# Side-chain edits in a minibinder against the regulator MhqR

The binder covered an extended surface of MhqR, an HTH-type transcriptional regulator from Candidatus Cloacimonadota. This surface ran along a helical stretch near the target's N terminus and continued to a separate helical patch bearing arginines. All structures and binding outcomes described here were computed by prediction rather than measured.

Target sequence: MKVTPEDFHNLITRLQIVLSEIDYAQKACLQAGKMECQLLNYLYNVQKPVNMNELARELNVSHSRITRIMDNLVNKNLVIRKPSDEDRRCWYAIITDKGKKLAENSRQTVLDHQKKIMSMLSEKEVEDIFNALKIYIDKYEKVLKNTKMEI

Starting binder sequence (92 residues): SRRLSRRLEQLLFIAQVEQLIDDALKEDAADVFEDIRQLKGQHNYSYFNYYFRQFARIASDSSASNDEKRRQFRRVLRQLYEQAKRELAALE

Backbone model:
Amino acid sequence: MKVTPEDFHNLITRLQIVLSEIDYAQKACLQAGKMECQLLNYLYNVQKPVNMNELARELNVSHSRITRIMDNLVNKNLVIRKPSDEDRRCWYAIITDKGKKLAENSRQTVLDHQKKIMSMLSEKEVEDIFNALKIYIDKYEKVLKNTKMEI
Amino acid sequence: SRRLSRRLEQLLFIAQVEQLIDDALKEDAADVFEDIRQLKGQHNYSYFNYYFRQFARIASDSSASNDEKRRQFRRVLRQLYEQAKRELAALE
């Protein structure tokens, strides 16, 4: 059986639809916007203060958008701002204990879904699927990088 | 196979529009419009052009408050959602 580019497109589109339902569950856990969830999870994962320029780059959004996202998170007591001693125009974002708890709950929901999926697979199937997806994603990233270089 | 591809792409678009409707309840109007622009870049539906002009007018209205813009975005997004569902039904 020969897999076509259209077959790959359709499979990836199905995955995007399925993943959009997972995004709803994570958003409901935070009771916040998608970008607020992504920023909070990033802070939880790095476990250190993060400057605003890094956050804007990581989420691929404007500095003004990061400022608004941070305002919302600070208002909800999920993150605090600390001015940089080295450059007063720069602020560090620091996740609070409340923020860590919410990020941990959201992360646990995602991990529980992965555990359920993996429990329906053999160890070999898990390894084969993981390696195949890794290879595909690596190639996709190279194609996207080359496209950006041509622009 | 092309019929299946078009159906799946339309379903994905519908899910993304639904997400934007929910986002408009919580996010600033400027951020909602930025997300609408990104979605427009991902999909080439001609009927989306009609709604995008309305989104652009809402975004550029300096006299409307953030809350007014968000309400208007939600209204137009719901219209787009219903149009997208009709387009899906036409594919079947």
């Amino acid at each position: 059986m020969k897999v076509t580019p259209e077959d790959f497109h359709n499979l990836i589109t199905r995955l995007q639809i399925v993943l959009s339902e997972i995004d709803y569950a994570q958003k409901a856990c935070l009771q916040a916007g998608k970008m607020e969830c992504q920023l909070l999870n990033y802070l939880y994962n790095v476990q250190k203060p993060v400057n605003m320029n890094e956050l804007a780059r990581e989420l691929n959004v404007s500095h003004s958008r990061i400022t608004r996202i941070m305002d919302n998170l600070v208002n909800k007591n999920l993150v605090i701002r600390k001015p940089s001693d080295e450059d007063r125009r720069c602020w560090y974002a620091i996740i609070t204990d409340k923020g860590k708890k919410l990020a941990e709950n959201s992360r646990q929901t995602v991990l529980d879904h992965q555990k359920k999926i993996m429990s329906m697979l053999s160890e070999k199937e898990v390894e084969d699927i993981f390696n195949a997806l890794k290879i595909y994603i690596d190639k996709y990233e190279k194609v996207l990088k080359n496209t950006k270089m041509e622009i | 196979s092309r019929r299946l591809s078009r159906r799946l792409e339309q379903l994905l678009f519908i899910a993304q529009v639904e997400q934007l409707i929910d986002d408009a309840l919580k996010e600033d109007a400027a951020d909602v419009f930025e997300d609408i622009r990104q979605l427009k870049g991902q999909h080439n539906y001609s009927y989306f052009n009609y709604y995008f002009r309305q989104f652009a007018r809402i975004a550029s209205d300096s006299s409307a408050s953030n809350d007014e813009k968000r309400r208007q975005f939600r209204r137009v997004l719901r219209q787009l959602y219903e149009q997208a569902k009709r387009e899906l039904a036409a594919l079947e």

In the starting design, binder helix 1 laid L8 and L12 against the target's N-terminal stretch, between N10 and I17. Acidic residues in the binder's following loop and helix 2 formed salt bridges with target R65 and R68. Each variant was made from the best design so far and compared with it.

## The middle of helix 1 and the arginine patch

Q19N shortened a glutamine in binder helix 1 that had no steady contact with the target. Predicted binding was enhanced, and the edit was carried forward. N19 lightly touched target S20, while binder E9 stopped packing against target H9. These small shifts did not explain the gain.

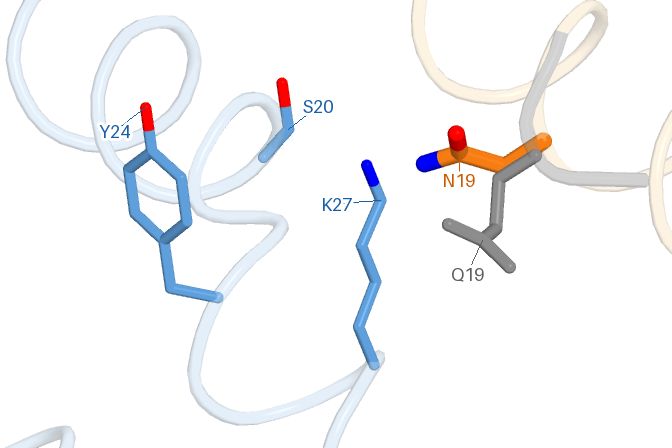
Q19N beside target S20, Y24 and K27, with the old side chain in gray, the new one in orange and target residues in blue. Throughout, dashed lines are the polar contacts of just the one model drawn; the discussion ignores those that don't recur across predictions.

L11M/D31N changed a helix 1 leucine that grazed target I17 and a helix 2 aspartate that formed salt bridges with target R65 and R68. The consequence was greatly weakened predicted binding, and the model could not place the binder reliably. Asparagine keeps the shape of aspartate without its charge, so lost attraction to the arginines was a plausible cause, although L11M was not tested alone.

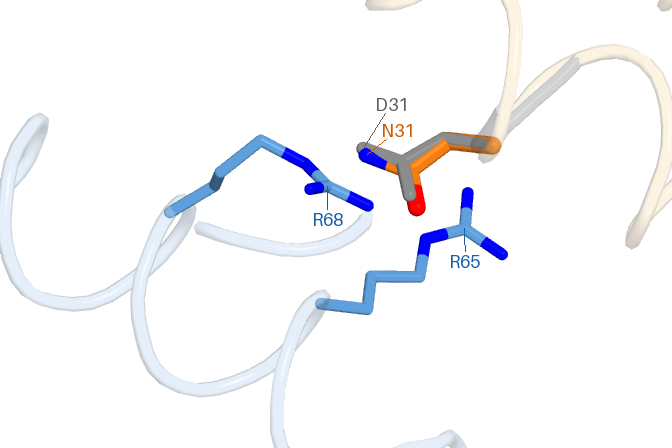
D31N near target R65 and R68, with the variant superimposed on the earlier design's pose.

E9N/A15H/E34Y altered binder E9, which hydrogen-bonded to target H9; A15, which brushed target S20 and E21; and E34 in helix 2, which hydrogen-bonded to the backbone of target S62. The variant was predicted to bind far worse, with no dependable docked arrangement. Histidine may have crowded the space alanine had occupied, but either lost glutamate could also have mattered.

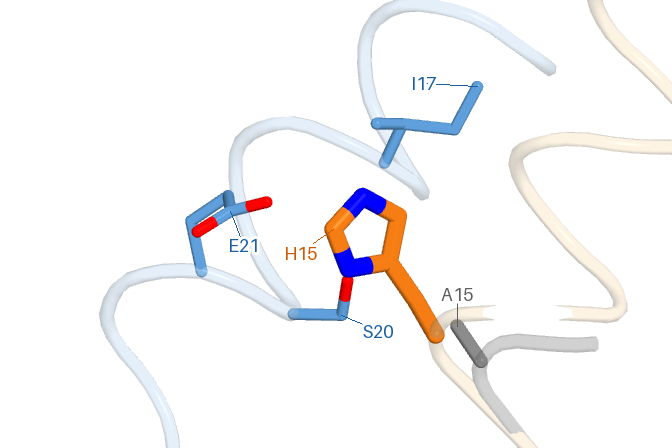
A15H beside target I17, S20 and E21.

L11F/E27D placed an aromatic ring at the binder position grazing target I17 and shortened the loop glutamate paired with target R65. Predicted binding was sharply diminished, and the binder's position became uncertain. Aspartate retains the charge but has less reach, which may have compromised the salt bridge. The effect of the ring could not be separated.

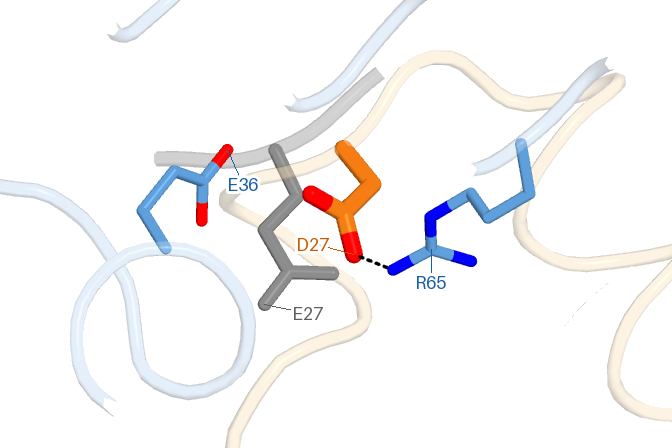
E27D near target E36 and R65.

## The acidic loop and the face of helix 1

E27Q/D28E edited neighbouring residues in the binder loop, where E27 paired with target R65 and D28 both lay against and paired with target R68. Computed binding weakened greatly, and no trustworthy complex emerged. One carboxylate had been removed and the other extended, suggesting that the arginines needed negative charge in particular places.

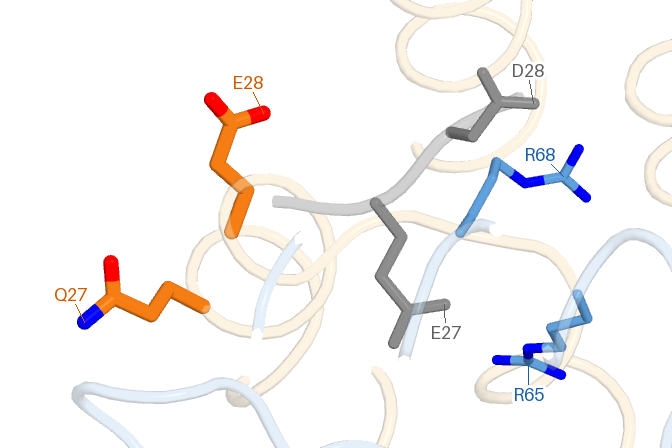
E27Q/D28E near target R65 and R68, superimposed on the earlier design's pose.

A15V/Q38E enlarged the binder alanine near target S20 and E21 and charged a helix 2 glutamine that hydrogen-bonded to the backbone of target N60. This variant was expected to bind far worse and could not be docked with confidence. Valine, like histidine, may have been too bulky at position 15. Alternatively, glutamate could not donate a hydrogen bond as glutamine could.

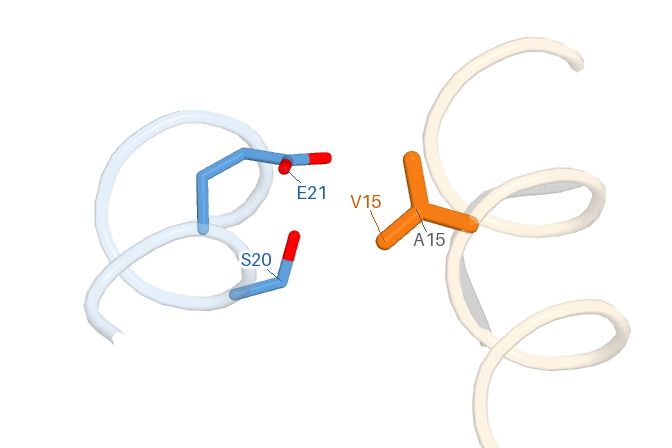
A15V beside target S20 and E21, superimposed on the earlier design's pose.

L8T/D28Q replaced the binder leucine resting against target N10 and T13, together with the aspartate paired with target R68. Modelled binding fell steeply, leaving the binding mode unresolved. Threonine offers less nonpolar surface and glutamine has no charge, so both ends of the interface may have suffered.

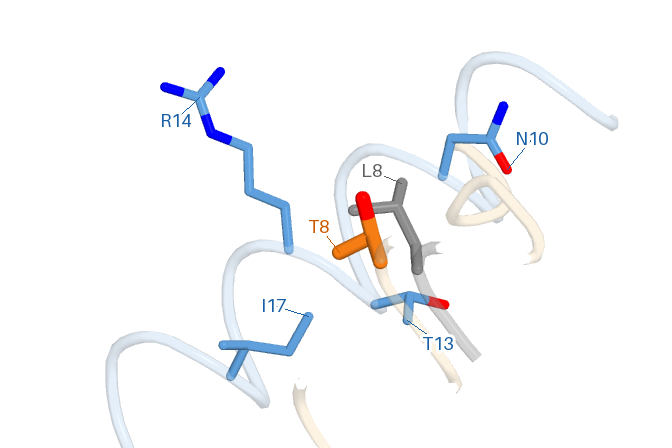
L8T near target N10, T13, R14 and I17, superimposed on the earlier design's pose.

L11R/K26H changed the binder leucine grazing target I17 and a lysine at the end of helix 1 that had no steady target contact. The consequence was strengthened predicted binding, and both edits were kept. R11 lay more fully against target I17, probably through the aliphatic part of its side chain. H26 made no steady contact at this stage, and the two contributions were not separated.

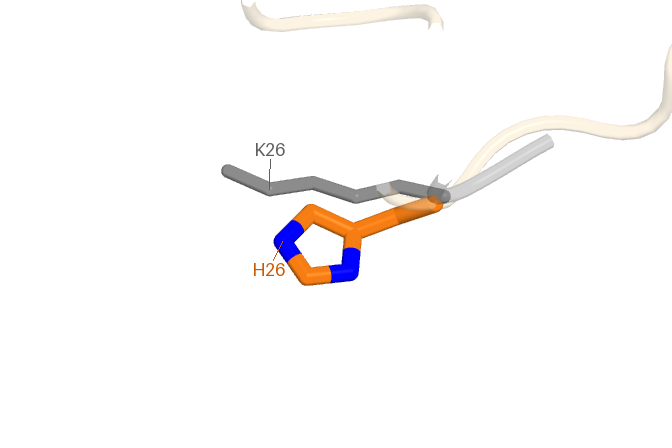
K26H, with no target residue close enough to be drawn.

## The edges of the interface

S1Q/E34N/D35S changed the binder's first residue, which lightly touched target E6 and N10, and two helix 2 acids: E34, then grazing target R65, and D35, which formed a salt bridge with it. The variant was predicted to bind worse and was set aside. Q1 made only slight contacts, and N34 and S35 made no steady ones. Binder D31 also lost its packing against target R65 and its salt bridge to R68. Although binder E27 gained contact with target K34, removing charge opposite the arginines probably cost more.

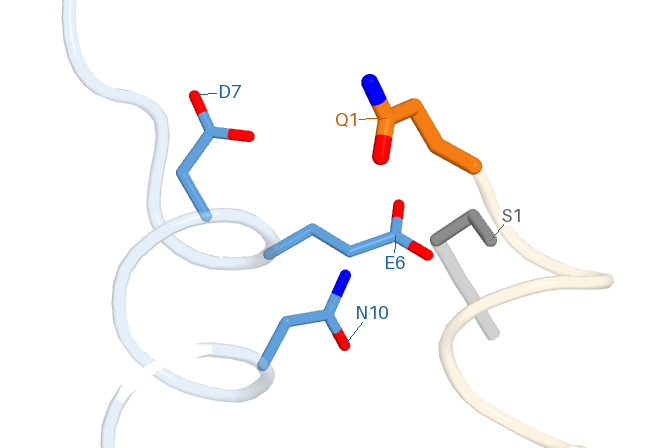
S1Q near target E6, D7 and N10.

E18R/E82R reversed two binder charges, in helices 1 and 4, neither of which had a steady target contact. Predicted binding was enhanced, and both edits were retained. R18 formed a salt bridge with target E21 and lay against target Y24, whereas R82 made no steady contact. New hydrogen bonds joined binder N19 to target S20, and binder D23 and E27 to the backbone of target K34 and M35, respectively. Position 18 was the likelier source of the gain, perhaps by removing an acid near target E21 and adding contact with the tyrosine.

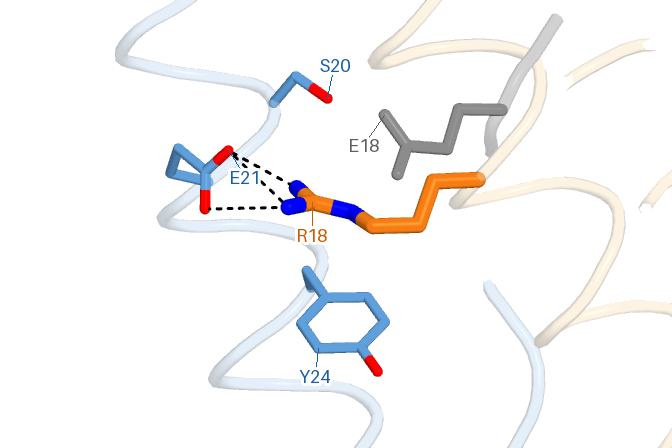
E18R beside target S20, E21 and Y24.

S5T/D22M/G41A edited binder S5, which hydrogen-bonded to target E6 and N10; D22, which lay against target Y24 and paired with K27; and G41 in helix 2, which had no steady target contact. Computed binding strengthened, making this the best design so far. T5 kept the hydrogen bonds, while M22 gave up the salt bridge and spread across target Y24, K27 and A28. Binder E27 settled against target G33, and binder N19 lost a backbone hydrogen bond to target K27. Broader nonpolar contact may have helped, as may the helix-favoring A41, which made no steady contact itself.

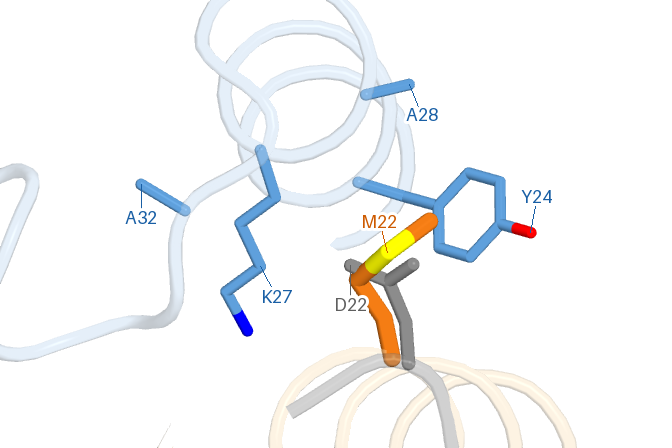
D22M among target Y24, K27, A28 and A32.

## Along helix 1 and into the loop

R11F/R18M replaced the binder arginine lying against target I17 and the one engaging target E21 and Y24. The variant was predicted to bind about as well, and was not adopted. F11 and M18 kept the contacts with target I17 and Y24, respectively, but the salt bridge disappeared. Packing therefore seemed more important than charge at these positions. Tolerance of F11 also pointed to E27D as the cause of the earlier L11F/E27D loss, although the background had changed.

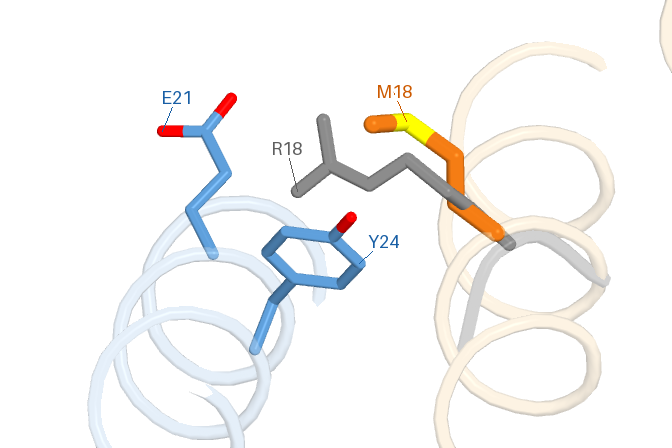
R18M beside target E21 and Y24.

L12N/D23Q changed the binder leucine seated against target T13, Q16 and I17, and the aspartate that paired with target K27 and hydrogen-bonded to the backbone of target K34. Predicted binding was greatly diminished. N12 still touched target T13 and I17 and hydrogen-bonded to Q16, but Q23 only grazed target R65. Binder L8 lost contact with target T13, binder N19 lost contact with target S20 and Y24, and binder E27 came close to the like-charged target E36. A polar residue in a nonpolar seat, the missing salt bridge, or both may have unsettled the helix.

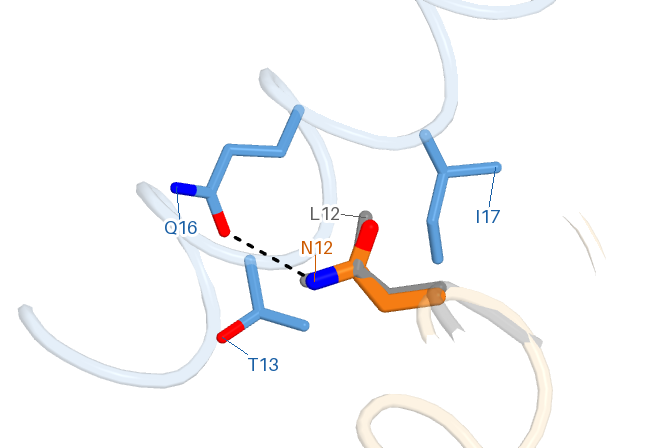
L12N against target T13, Q16 and I17.

M22R/D28N replaced the binder methionine covering target Y24, K27 and A28, and neutralized the loop aspartate paired with target R68. The consequence was weakened predicted binding. R22 merely brushed target D23, and N28 stayed against target R68 without a salt bridge. Binder N19 and D23 lost their bonds to target K27, and binder D23 also released the backbone of target K34. Repulsion between R22 and target K27 may have added to the cost of the lost charge at position 28.

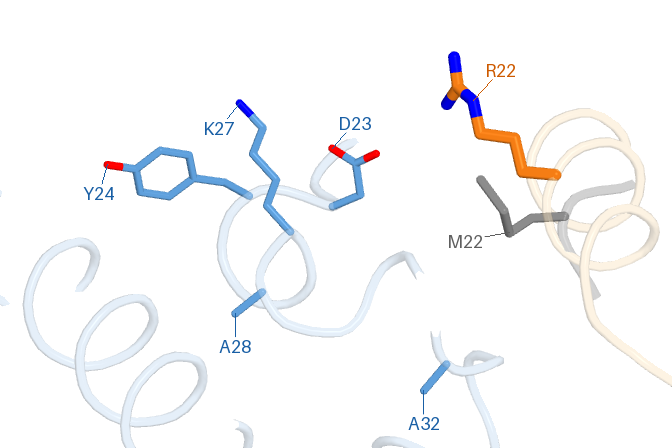
M22R near target D23, Y24, K27, A28 and A32.

L4Y enlarged a leucine near the start of binder helix 1 that lightly touched target N10. The variant was expected to bind no differently, and leucine was retained. Y4 made fuller contact with target N10, but extra surface at this polar edge apparently added little.

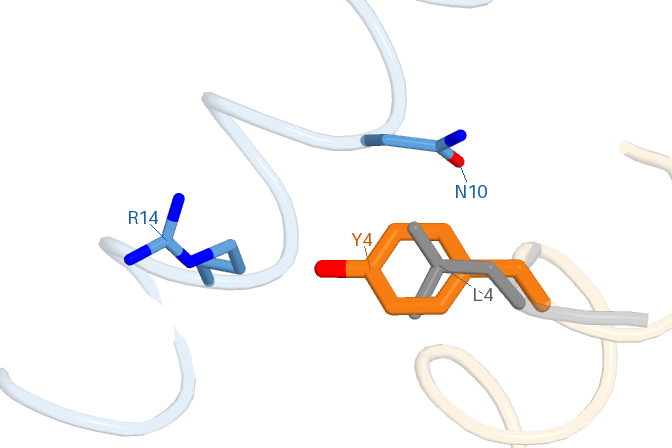
L4Y near target N10 and R14.

E27W replaced the binder glutamate that lay against target G33, hydrogen-bonded to the backbone of target K34 and M35, and paired with target R65. Predicted binding was greatly diminished. W27 lay against target G33, M35 and R65 but made none of the polar bonds. Binder N19 and D23 also lost hydrogen bonds to target K27 and K34, respectively. This single edit indicated that bulk could not replace a well-placed carboxylate, consistent with the losses in the variants carrying E27D and E27Q.

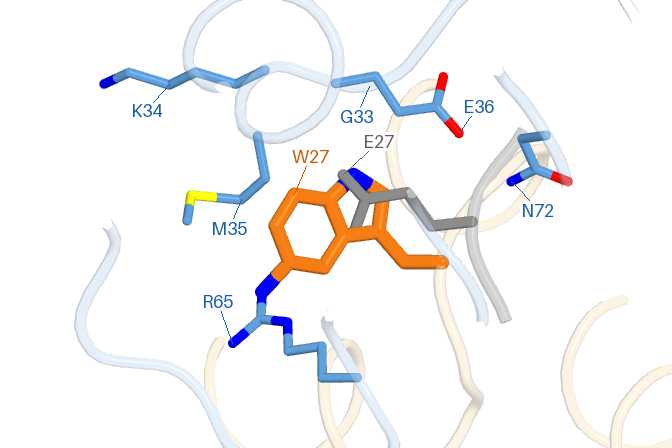
E27W among target G33, K34, M35, E36, R65 and N72.

## What the target wants from a binder

The best design overall carried S5T/L11R/E18R/Q19N/D22M/K26H/G41A/E82R. It was predicted to bind far better than the starting design, with a confidently modelled interface. In this complex, binder H26 lay against the target loop formed by Q31, A32 and G33, and hydrogen-bonded to target Q31 and N72.

Final binder sequence: SRRLTRRLEQRLFIAQVRNLIMDALHEDAADVFEDIRQLKAQHNYSYFNYYFRQFARIASDSSASNDEKRRQFRRVLRQLYRQAKRELAALE

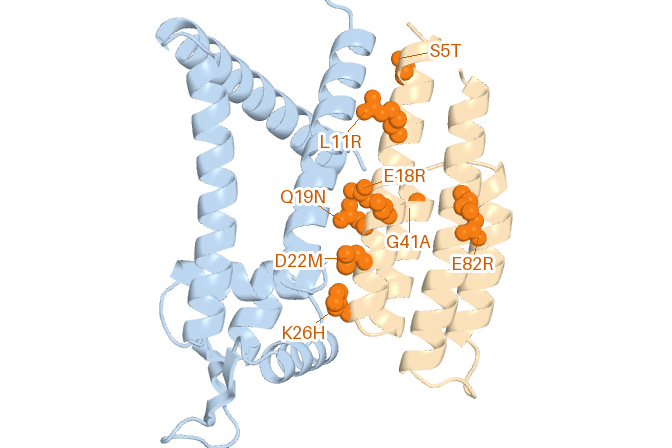
The whole final complex, with the target in pale blue, the binder in pale orange and side chains that differ from the start as orange spheres.

The predictions favored a helix with nonpolar contacts along the target's N-terminal stretch, followed by an acidic cluster facing target R65 and R68. On the helix, they favored leucines at binder positions 8 and 12 against target T13 and its neighbours, arginine or phenylalanine at 11 against target I17, and arginine or methionine at 18 and methionine at 22 around target Y24. Polar contacts came from a hydroxyl at binder position 5 facing target E6 and N10, N19 and D23 facing target K27, and H26 at the target loop. In the acidic cluster, they favored glutamate at binder position 27 and aspartates at 28, 31 and 35.

The predictions disfavored neutralizing or resizing those acids, placing small polar residues at binder positions 8 and 12, enlarging A15, and putting a positive charge at 22. Most of these preferences were inferred from combined edits, and the case for binder E27 was the most direct.